Engineer: What surface of the target does the binder cover?

Analyst: The target comes from the 70 kDa DNA-binding subunit of ant replication protein A. The binder, a nanobody, covers a strand face rich in hydrophobic side chains, along with neighbouring polar loops and a short helix. Every structure and binding outcome here is computed, not measured.

Engineer: The target sequence is MYNLTEGALEKIMRDIDVPNPVLQVLSYKKLPRNANKDGSGNDRFRLLISDGQKLNSFTMLSAQLNDLITKNILNDYAICEITKYFMSSVYNNGEYKRVMLILDMEVLVSGDQVGNKIGNPTNIEMKP

The starting nanobody is EVQLVESGGGLVQAGGSLRLSCVASGIIDGMEEMAWYRQPPGNERDWVATIAGRYTFYADSVKGRFTVSRDNAKNTLYLQMNSLEPEDTATYYCWDFFQDIWGQGTLVTVSS

Predicted structure:
Amino acid sequence: MYNLTEGALEKIMRDIDVPNPVLQVLSYKKLPRNANKDGSGNDRFRLLISDGQKLNSFTMLSAQLNDLITKNILNDYAICEITKYFMSSVYNNGEYKRVMLILDMEVLVSGDQVGNKIGNPTNIEMKP
Amino acid sequence: EVQLVESGGGLVQAGGSLRLSCVASGIIDGMEEMAWYRQPPGNERDWVATIAGRYTFYADSVKGRFTVSRDNAKNTLYLQMNSLEPEDTATYYCWDFFQDIWGQGTLVTVSS
């Protein structure tokens, strides 16, 4: 069993830097495209991540990392080291949401090898 | 609504320099991750550079020659292109990640 960086997500959501956290990516979802696009451009992916204690579903994969998904390097239950990230505030439908943006990561263990969710993490419900 | 407008393209000789601008208009919130892409004639759109927070990233083909930056007070993204090569000939587009919008592009032609 890999050692996830437990507690990392609560710290990150409170703007406390956690260098290179090891997290589990439980799943991902492709976001719908802007209706005014002609179909060109980059897909955007939202991740559900876990530190073993907490979940965060307001996590986005930066577009330059999309090939991790399209080449099936990053898949459900993968254990990843997040090597660059930051928190951004995004205005949507009249409110700000805090979004974790992952800019660089390494897949340490393929999700096929992990096979399930580690621990019983619960949702982070904190708002900015 | 946010709109992106690129400018600064043109004809330049190999070895020359050009600075592209991308001005965002409208509601500006969410410009935390922006990128430059380019589409060479007859080819697909390729990633060039990304700026996100304090971080910058570059495609291998432009690393050391191109610099992405932004001026948040002017809502403007820049691409400084040095040591241009004919292979850099393309239409250059800026893209905002969170709004998922593109500019109309600016043509760069590098002659030998």

Numbering is sequential along each chain, with no antibody scheme. Each variant is compared with the template, the best design so far. Is alanine 52 to phenylalanine a downgrade?

Analyst: Yes, a predicted downgrade. Ala52, in the binder's CDR2, rests against the target's Phe86 and Leu103. With phenylalanine, no reliable binding pose emerges. The ring suits these hydrophobic neighbours chemically but may not fit between them.

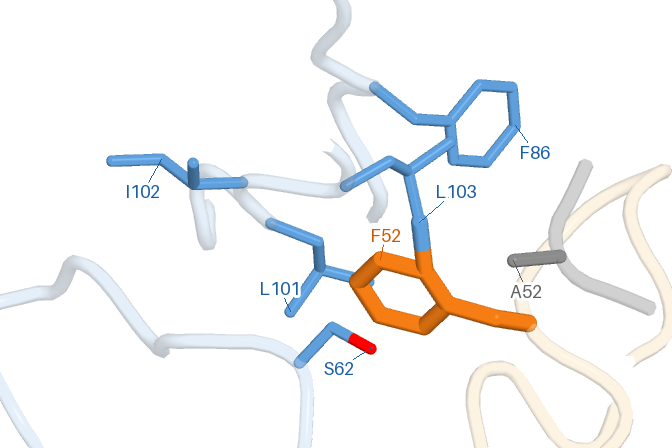
Alanine 52 to phenylalanine near target Phe86, Leu101 and Leu103, with the old side chain gray, the new one orange and target residues blue. These views use one predicted model apiece and draw its polar contacts as dashes; the text follows the consensus of the predictions, so the two can differ.

Engineer: Is alanine 52 to asparagine likely to make the binder stickier?

Analyst: No, likely less sticky, and the pose is again uncertain. Asparagine adds both bulk and a polar amide, which the target's Phe86 and Leu103 probably accommodate poorly.

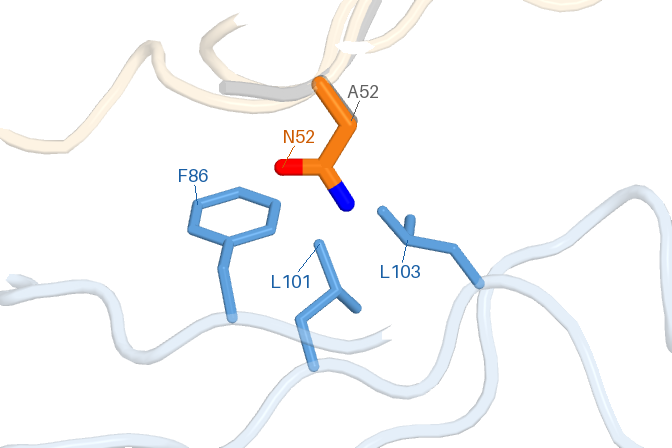
Alanine 52 to asparagine, overlaid on the template's pose, near target Phe86, Leu101 and Leu103.

Engineer: Are threonine 50 to histidine and alanine 52 to leucine together bad news for binding?

Analyst: Yes, bad news in the prediction, with no dependable pose. Thr50, also in CDR2, only grazes the target's Gln64. Both substitutions add bulk, so crowding is plausible, but neither can be blamed individually.

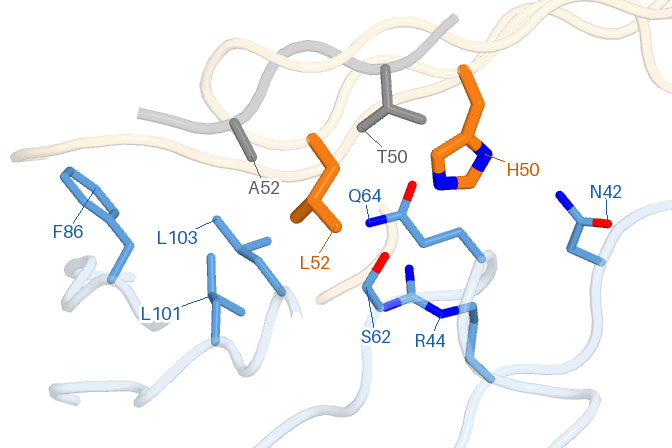
Threonine 50 to histidine and alanine 52 to leucine near target Gln64, Phe86 and Leu103.

Engineer: Characterise the effect of tyrosine 55 to leucine.

Analyst: Unfavourable: predicted binding suffers. Tyr55 in CDR2 lies against the target's Lys84 and Leu103, whereas the variant has no convincing pose. A flat ring may cover the lysine's long hydrocarbon stem better than a branched side chain does.

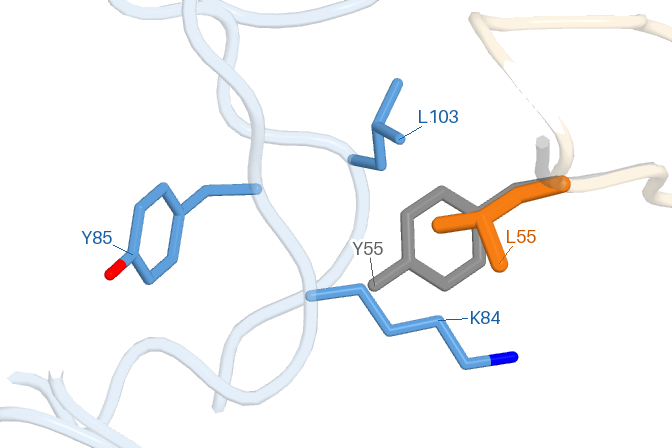
Tyrosine 55 to leucine, overlaid on the template's pose, near target Lys84, Tyr85 and Leu103.

Engineer: Should tyrosine 55 to asparagine count as a downgrade?

Analyst: Yes, a computed downgrade, without a settled pose. A short amide presumably offers the target's Lys84 and Leu103 too little nonpolar surface.

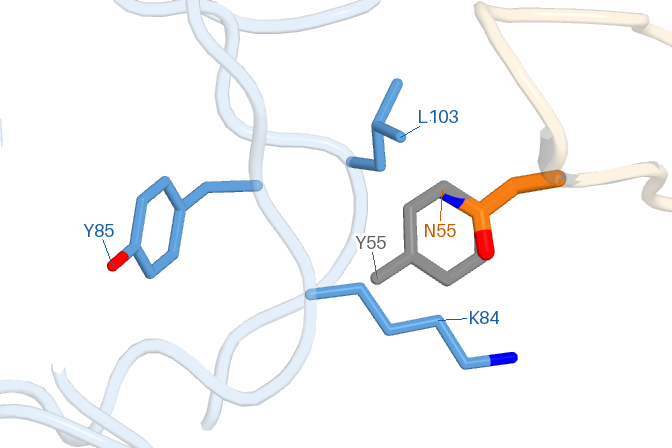
Tyrosine 55 to asparagine, overlaid on the template's pose, near target Lys84, Tyr85 and Leu103.

Engineer: Would isoleucine 101 to methionine make it stickier?

Analyst: No, likely less sticky, and its placement becomes uncertain. The binder's Ile101, in CDR3, only brushes the target's Asn34, so the contacts don't explain the loss.

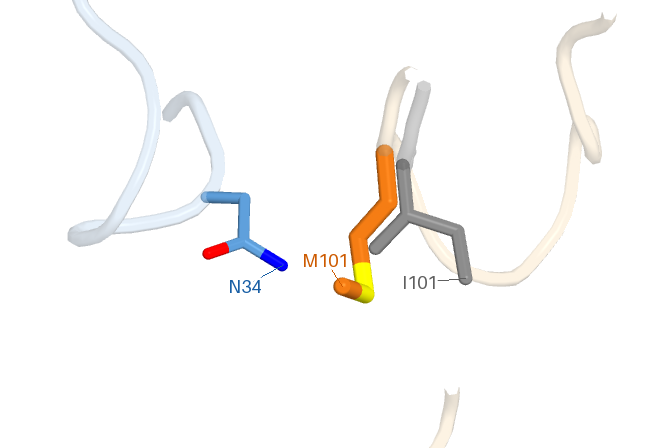
Isoleucine 101 to methionine, overlaid on the template's pose, near target Asn34.

Engineer: Is glutamate 33 to alanine, with phenylalanine 97 to tyrosine, bad news?

Analyst: No, it's very good news: predicted binding improves greatly, and this becomes the template. In CDR1, Glu33 hydrogen-bonds to the target's Ser62 and touches its Leu101, while Ala33 just skims the target's Phe86 and Leu101. In CDR3, Tyr97 keeps the backbone hydrogen bond to the target's Arg44 and the packing against its Arg44, Met60 and Leu101. It loses contact with Ala63 there but gains a hydrogen bond to the Leu61 backbone.

Elsewhere, binder Asp29 leaves target Tyr91, and binder Trp102 leaves target Gly41. The gain could come from anchoring the ring, from removing a charge beside hydrophobic residues, or both.

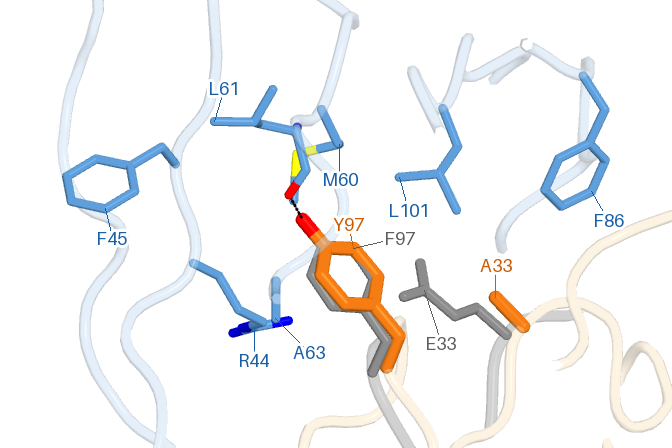
Glutamate 33 to alanine and phenylalanine 97 to tyrosine near target Arg44, Met60, Leu61, Phe86 and Leu101.

Engineer: What is the effect of isoleucine 101 to leucine?

Analyst: Strongly unfavourable: modelled binding suffers badly, and no trustworthy pose remains. The isoleucine still hardly meets the target's Asn34, so direct contacts cannot account for so large a drop.

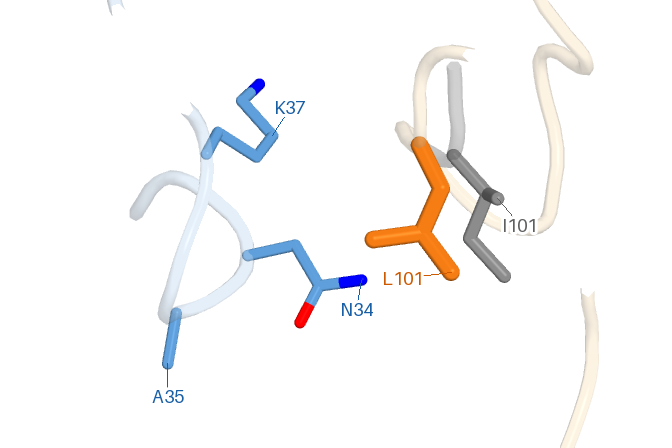
Isoleucine 101 to leucine, overlaid on the template's pose, near target Asn34, Ala35 and Lys37.

Engineer: Is threonine 50 to histidine, with tyrosine 55 to methionine, a downgrade?

Analyst: Yes, a large predicted downgrade, with the pose unresolved. Histidine may crowd the target's Ser62 and Gln64, which Thr50 touches lightly, and flexible methionine may replace the ring poorly against its Lys84 and Leu103. Their effects cannot be separated.

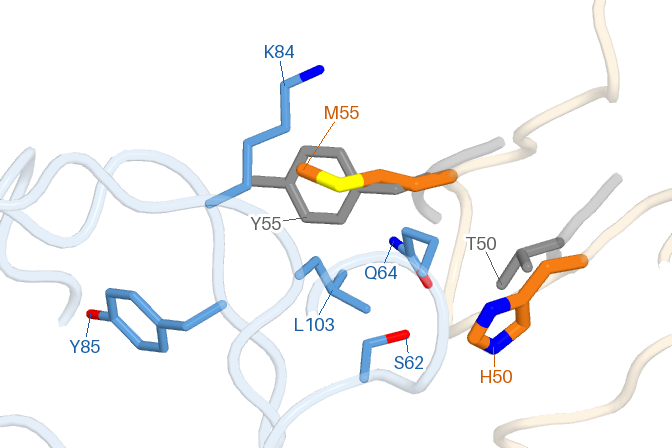
Threonine 50 to histidine and tyrosine 55 to methionine near target Ser62, Gln64, Lys84 and Leu103.

Engineer: Is aspartate 100 to asparagine likely to be stickier?

Analyst: No, likely less sticky. Asp100 in CDR3 forms a salt bridge with the target's Arg44 and hydrogen bonds with its Asn34. Neutral Asn100 loses these, though it touches the target's Gly41 and Arg44 and bonds to its Asn42 backbone.

The binder's Tyr97 also shifts from target Arg44 and Met60 toward Ser62 and Gln64. New hydrogen bonds appear, but they apparently don't replace the charge pair and the packing around it.

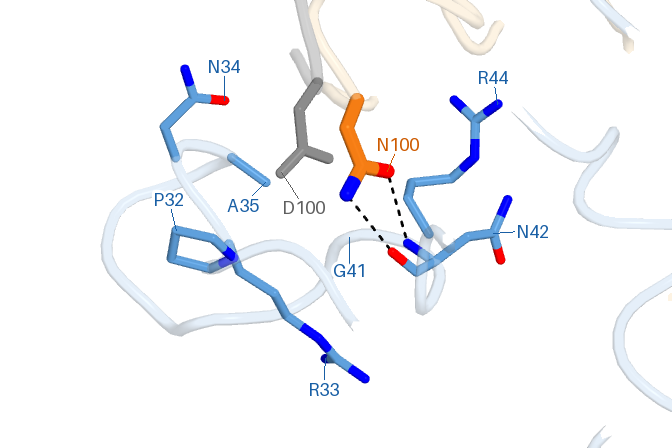
Aspartate 100 to asparagine near target Asn34, Gly41, Asn42 and Arg44.

Engineer: Is aspartate 100 to glutamate bad news?

Analyst: Yes, very bad news in the prediction, and no credible pose is found. Glutamate keeps the charge but is one carbon longer. That suggests engaging the target's Arg44 and Asn34 together depends on reach as well as charge.

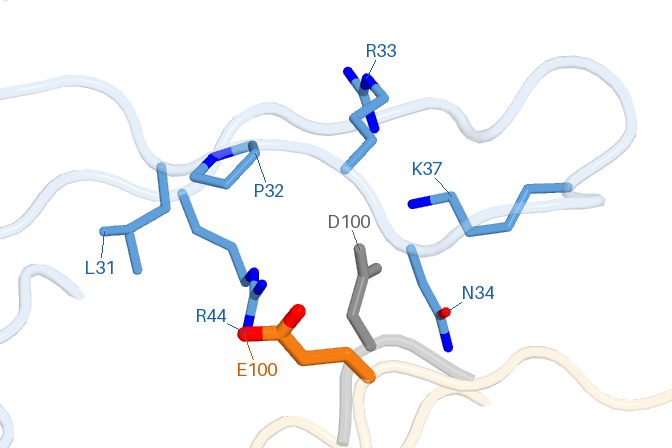
Aspartate 100 to glutamate, overlaid on the template's pose, near target Asn34, Lys37 and Arg44.

Engineer: Characterise alanine 52 to glutamine.

Analyst: Strongly unfavourable: computed binding falls sharply. Gln52 keeps contact with the target's Phe86 and Leu103 and adds a hydrogen bond to its Ser62. However, binder Tyr37 stops packing against target Asn42, and binder Trp95 loses target Ala63. The larger residue may nudge the binder out of position, consistent with every enlargement tried here.

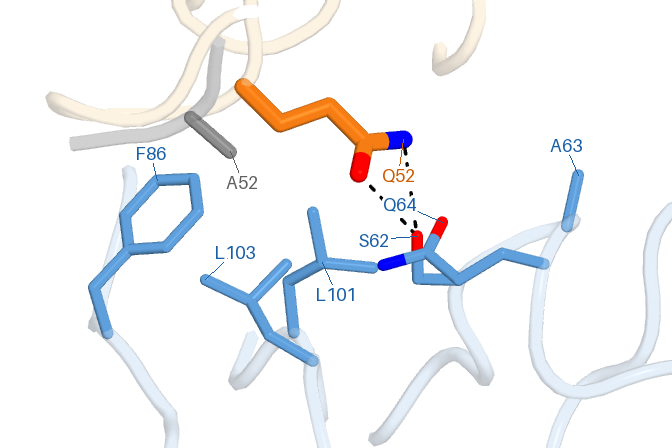
Alanine 52 to glutamine near target Ser62, Phe86 and Leu103.

Engineer: On the current template, is tyrosine 55 to leucine a downgrade?

Analyst: Yes, a predicted downgrade here too. This time Leu55 still contacts the target's Lys84 and Leu103. With the partners unchanged, the difference may lie in how fully the ring covers them.

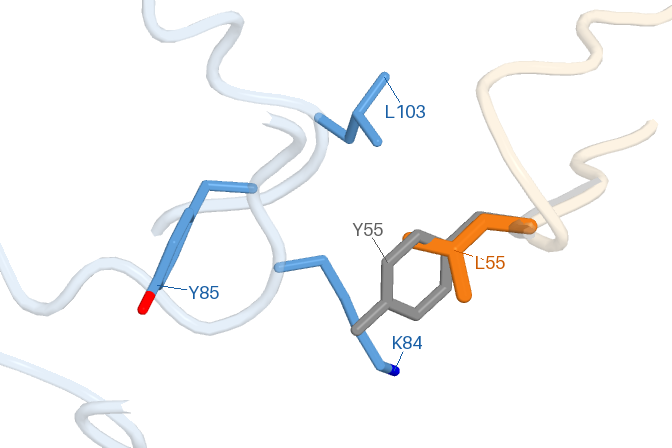
Tyrosine 55 to leucine near target Lys84, Tyr85 and Leu103.

Engineer: Would glutamate 32 to leucine make the binder stickier?

Analyst: Yes, likely stickier, and it joins the template. Glu32 in CDR1 lies against the target's Phe86, whereas Leu32 only grazes Phe86, Ser88 and Ser89. Elsewhere, binder Thr50 gains a hydrogen bond to target Gln64, binder Phe98 meets target Met60, and binder Trp102 regains target Gly41. Since leucine itself touches so little, removing a charge beside the aromatic ring may let the interface settle better.

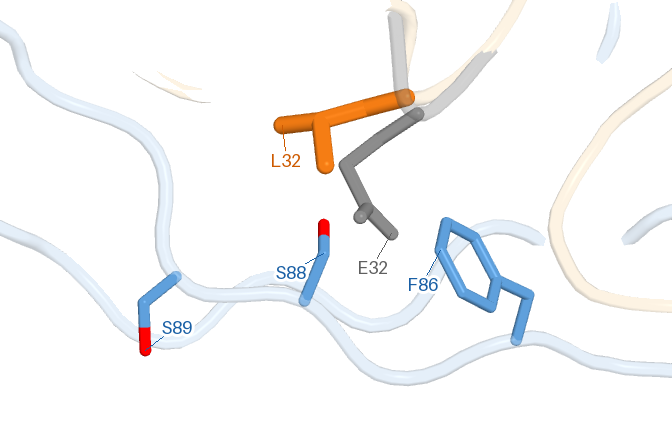
Glutamate 32 to leucine near target Phe86, Ser88 and Ser89.

Engineer: Are threonine 50 to isoleucine and tyrosine 55 to aspartate bad news?

Analyst: Yes, very bad news for predicted binding, with no reliable pose. Isoleucine lacks the hydroxyl that can bond to the target's Gln64. Aspartate could in principle pair with the target's Lys84, but it sacrifices the ring against that residue and Leu103. Either substitution could be responsible.

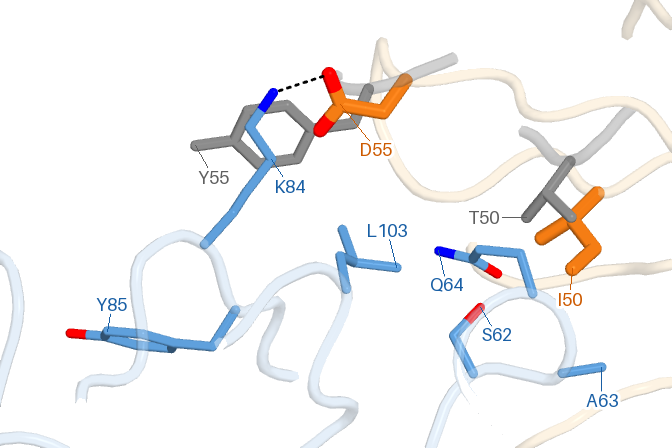
Threonine 50 to isoleucine and tyrosine 55 to aspartate near target Gln64, Lys84 and Leu103.

Engineer: What does phenylalanine 57 to serine do?

Analyst: It is favourable: modelled binding improves, and the substitution is carried forward. Phe57 in CDR2 presses against the target's Lys84 and Leu103, while Ser57 makes only glancing contact with its Gln64 and Lys84. The contacts don't explain the gain, though a second ring beside the binder's Tyr55 may crowd this patch.

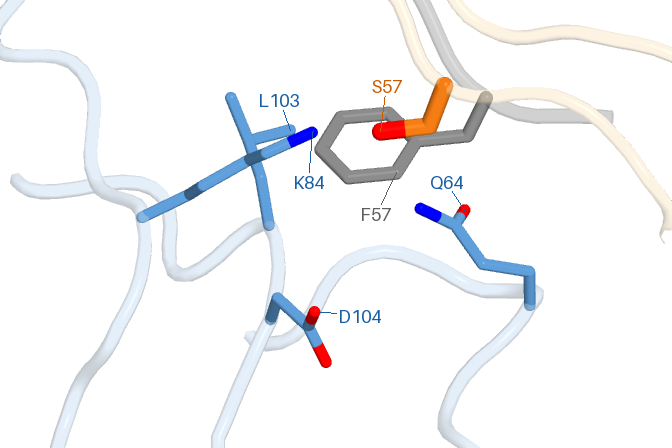
Phenylalanine 57 to serine near target Gln64, Lys84 and Leu103.

Engineer: Is isoleucine 101 to phenylalanine a downgrade?

Analyst: No, essentially a lateral move in the prediction, so the template stays. The faint contact with the target's Asn34 gives way to no consistent contact. Why phenylalanine is tolerated when methionine and leucine are not is unclear, and the templates differ.

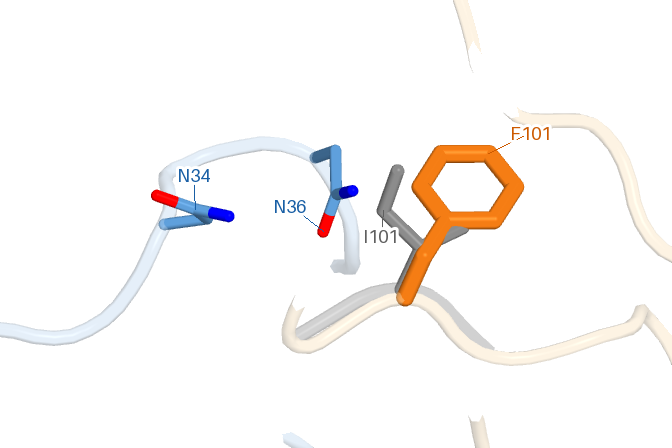
Isoleucine 101 to phenylalanine near target Asn34 and Asn36.

Engineer: Which design is best overall?

Analyst: The one combining glutamate 32 to leucine, glutamate 33 to alanine, phenylalanine 57 to serine and phenylalanine 97 to tyrosine. It is predicted to bind far better than the start, with a confidently modelled interface.

Its sequence is EVQLVESGGGLVQAGGSLRLSCVASGIIDGMLAMAWYRQPPGNERDWVATIAGRYTSYADSVKGRFTVSRDNAKNTLYLQMNSLEPEDTATYYCWDYFQDIWGQGTLVTVSS

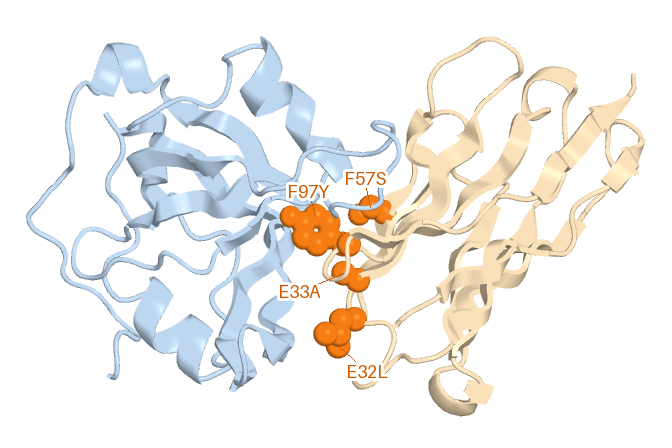
The final complex, with the target pale blue, the binder pale orange and the side chains that differ from the start as orange spheres.

Engineer: What does this target want from a binder?

Analyst: The predictions favour a CDR3 gathered around the target's Arg44. Binder Asp100 supplies a short acidic side chain, and Tyr97 and Phe98 supply backbone hydrogen bonds and rings against the hydrophobic face. Tyr97 also bonds to the target's Leu61 backbone, though its benefit is only seen together with Ala33. The binder's Asp29, Tyr37, Trp47, Trp95 and Trp102 make supporting contacts, untested by substitution.

In CDR2, they favour tiny alanine at 52 against target Phe86 and Leu103, tyrosine at 55 against target Lys84 and Leu103, and serine over phenylalanine at 57. Thr50 bonds to target Gln64, but is never varied alone. In CDR1, they favour uncharged residues at 32 and, tentatively, 33.

They argue against enlarging binder position 52, removing the ring at 55, neutralising or lengthening Asp100, and placing leucine or methionine at 101. On this surface, an added hydrogen bond can come with weaker predicted binding when packing elsewhere is lost.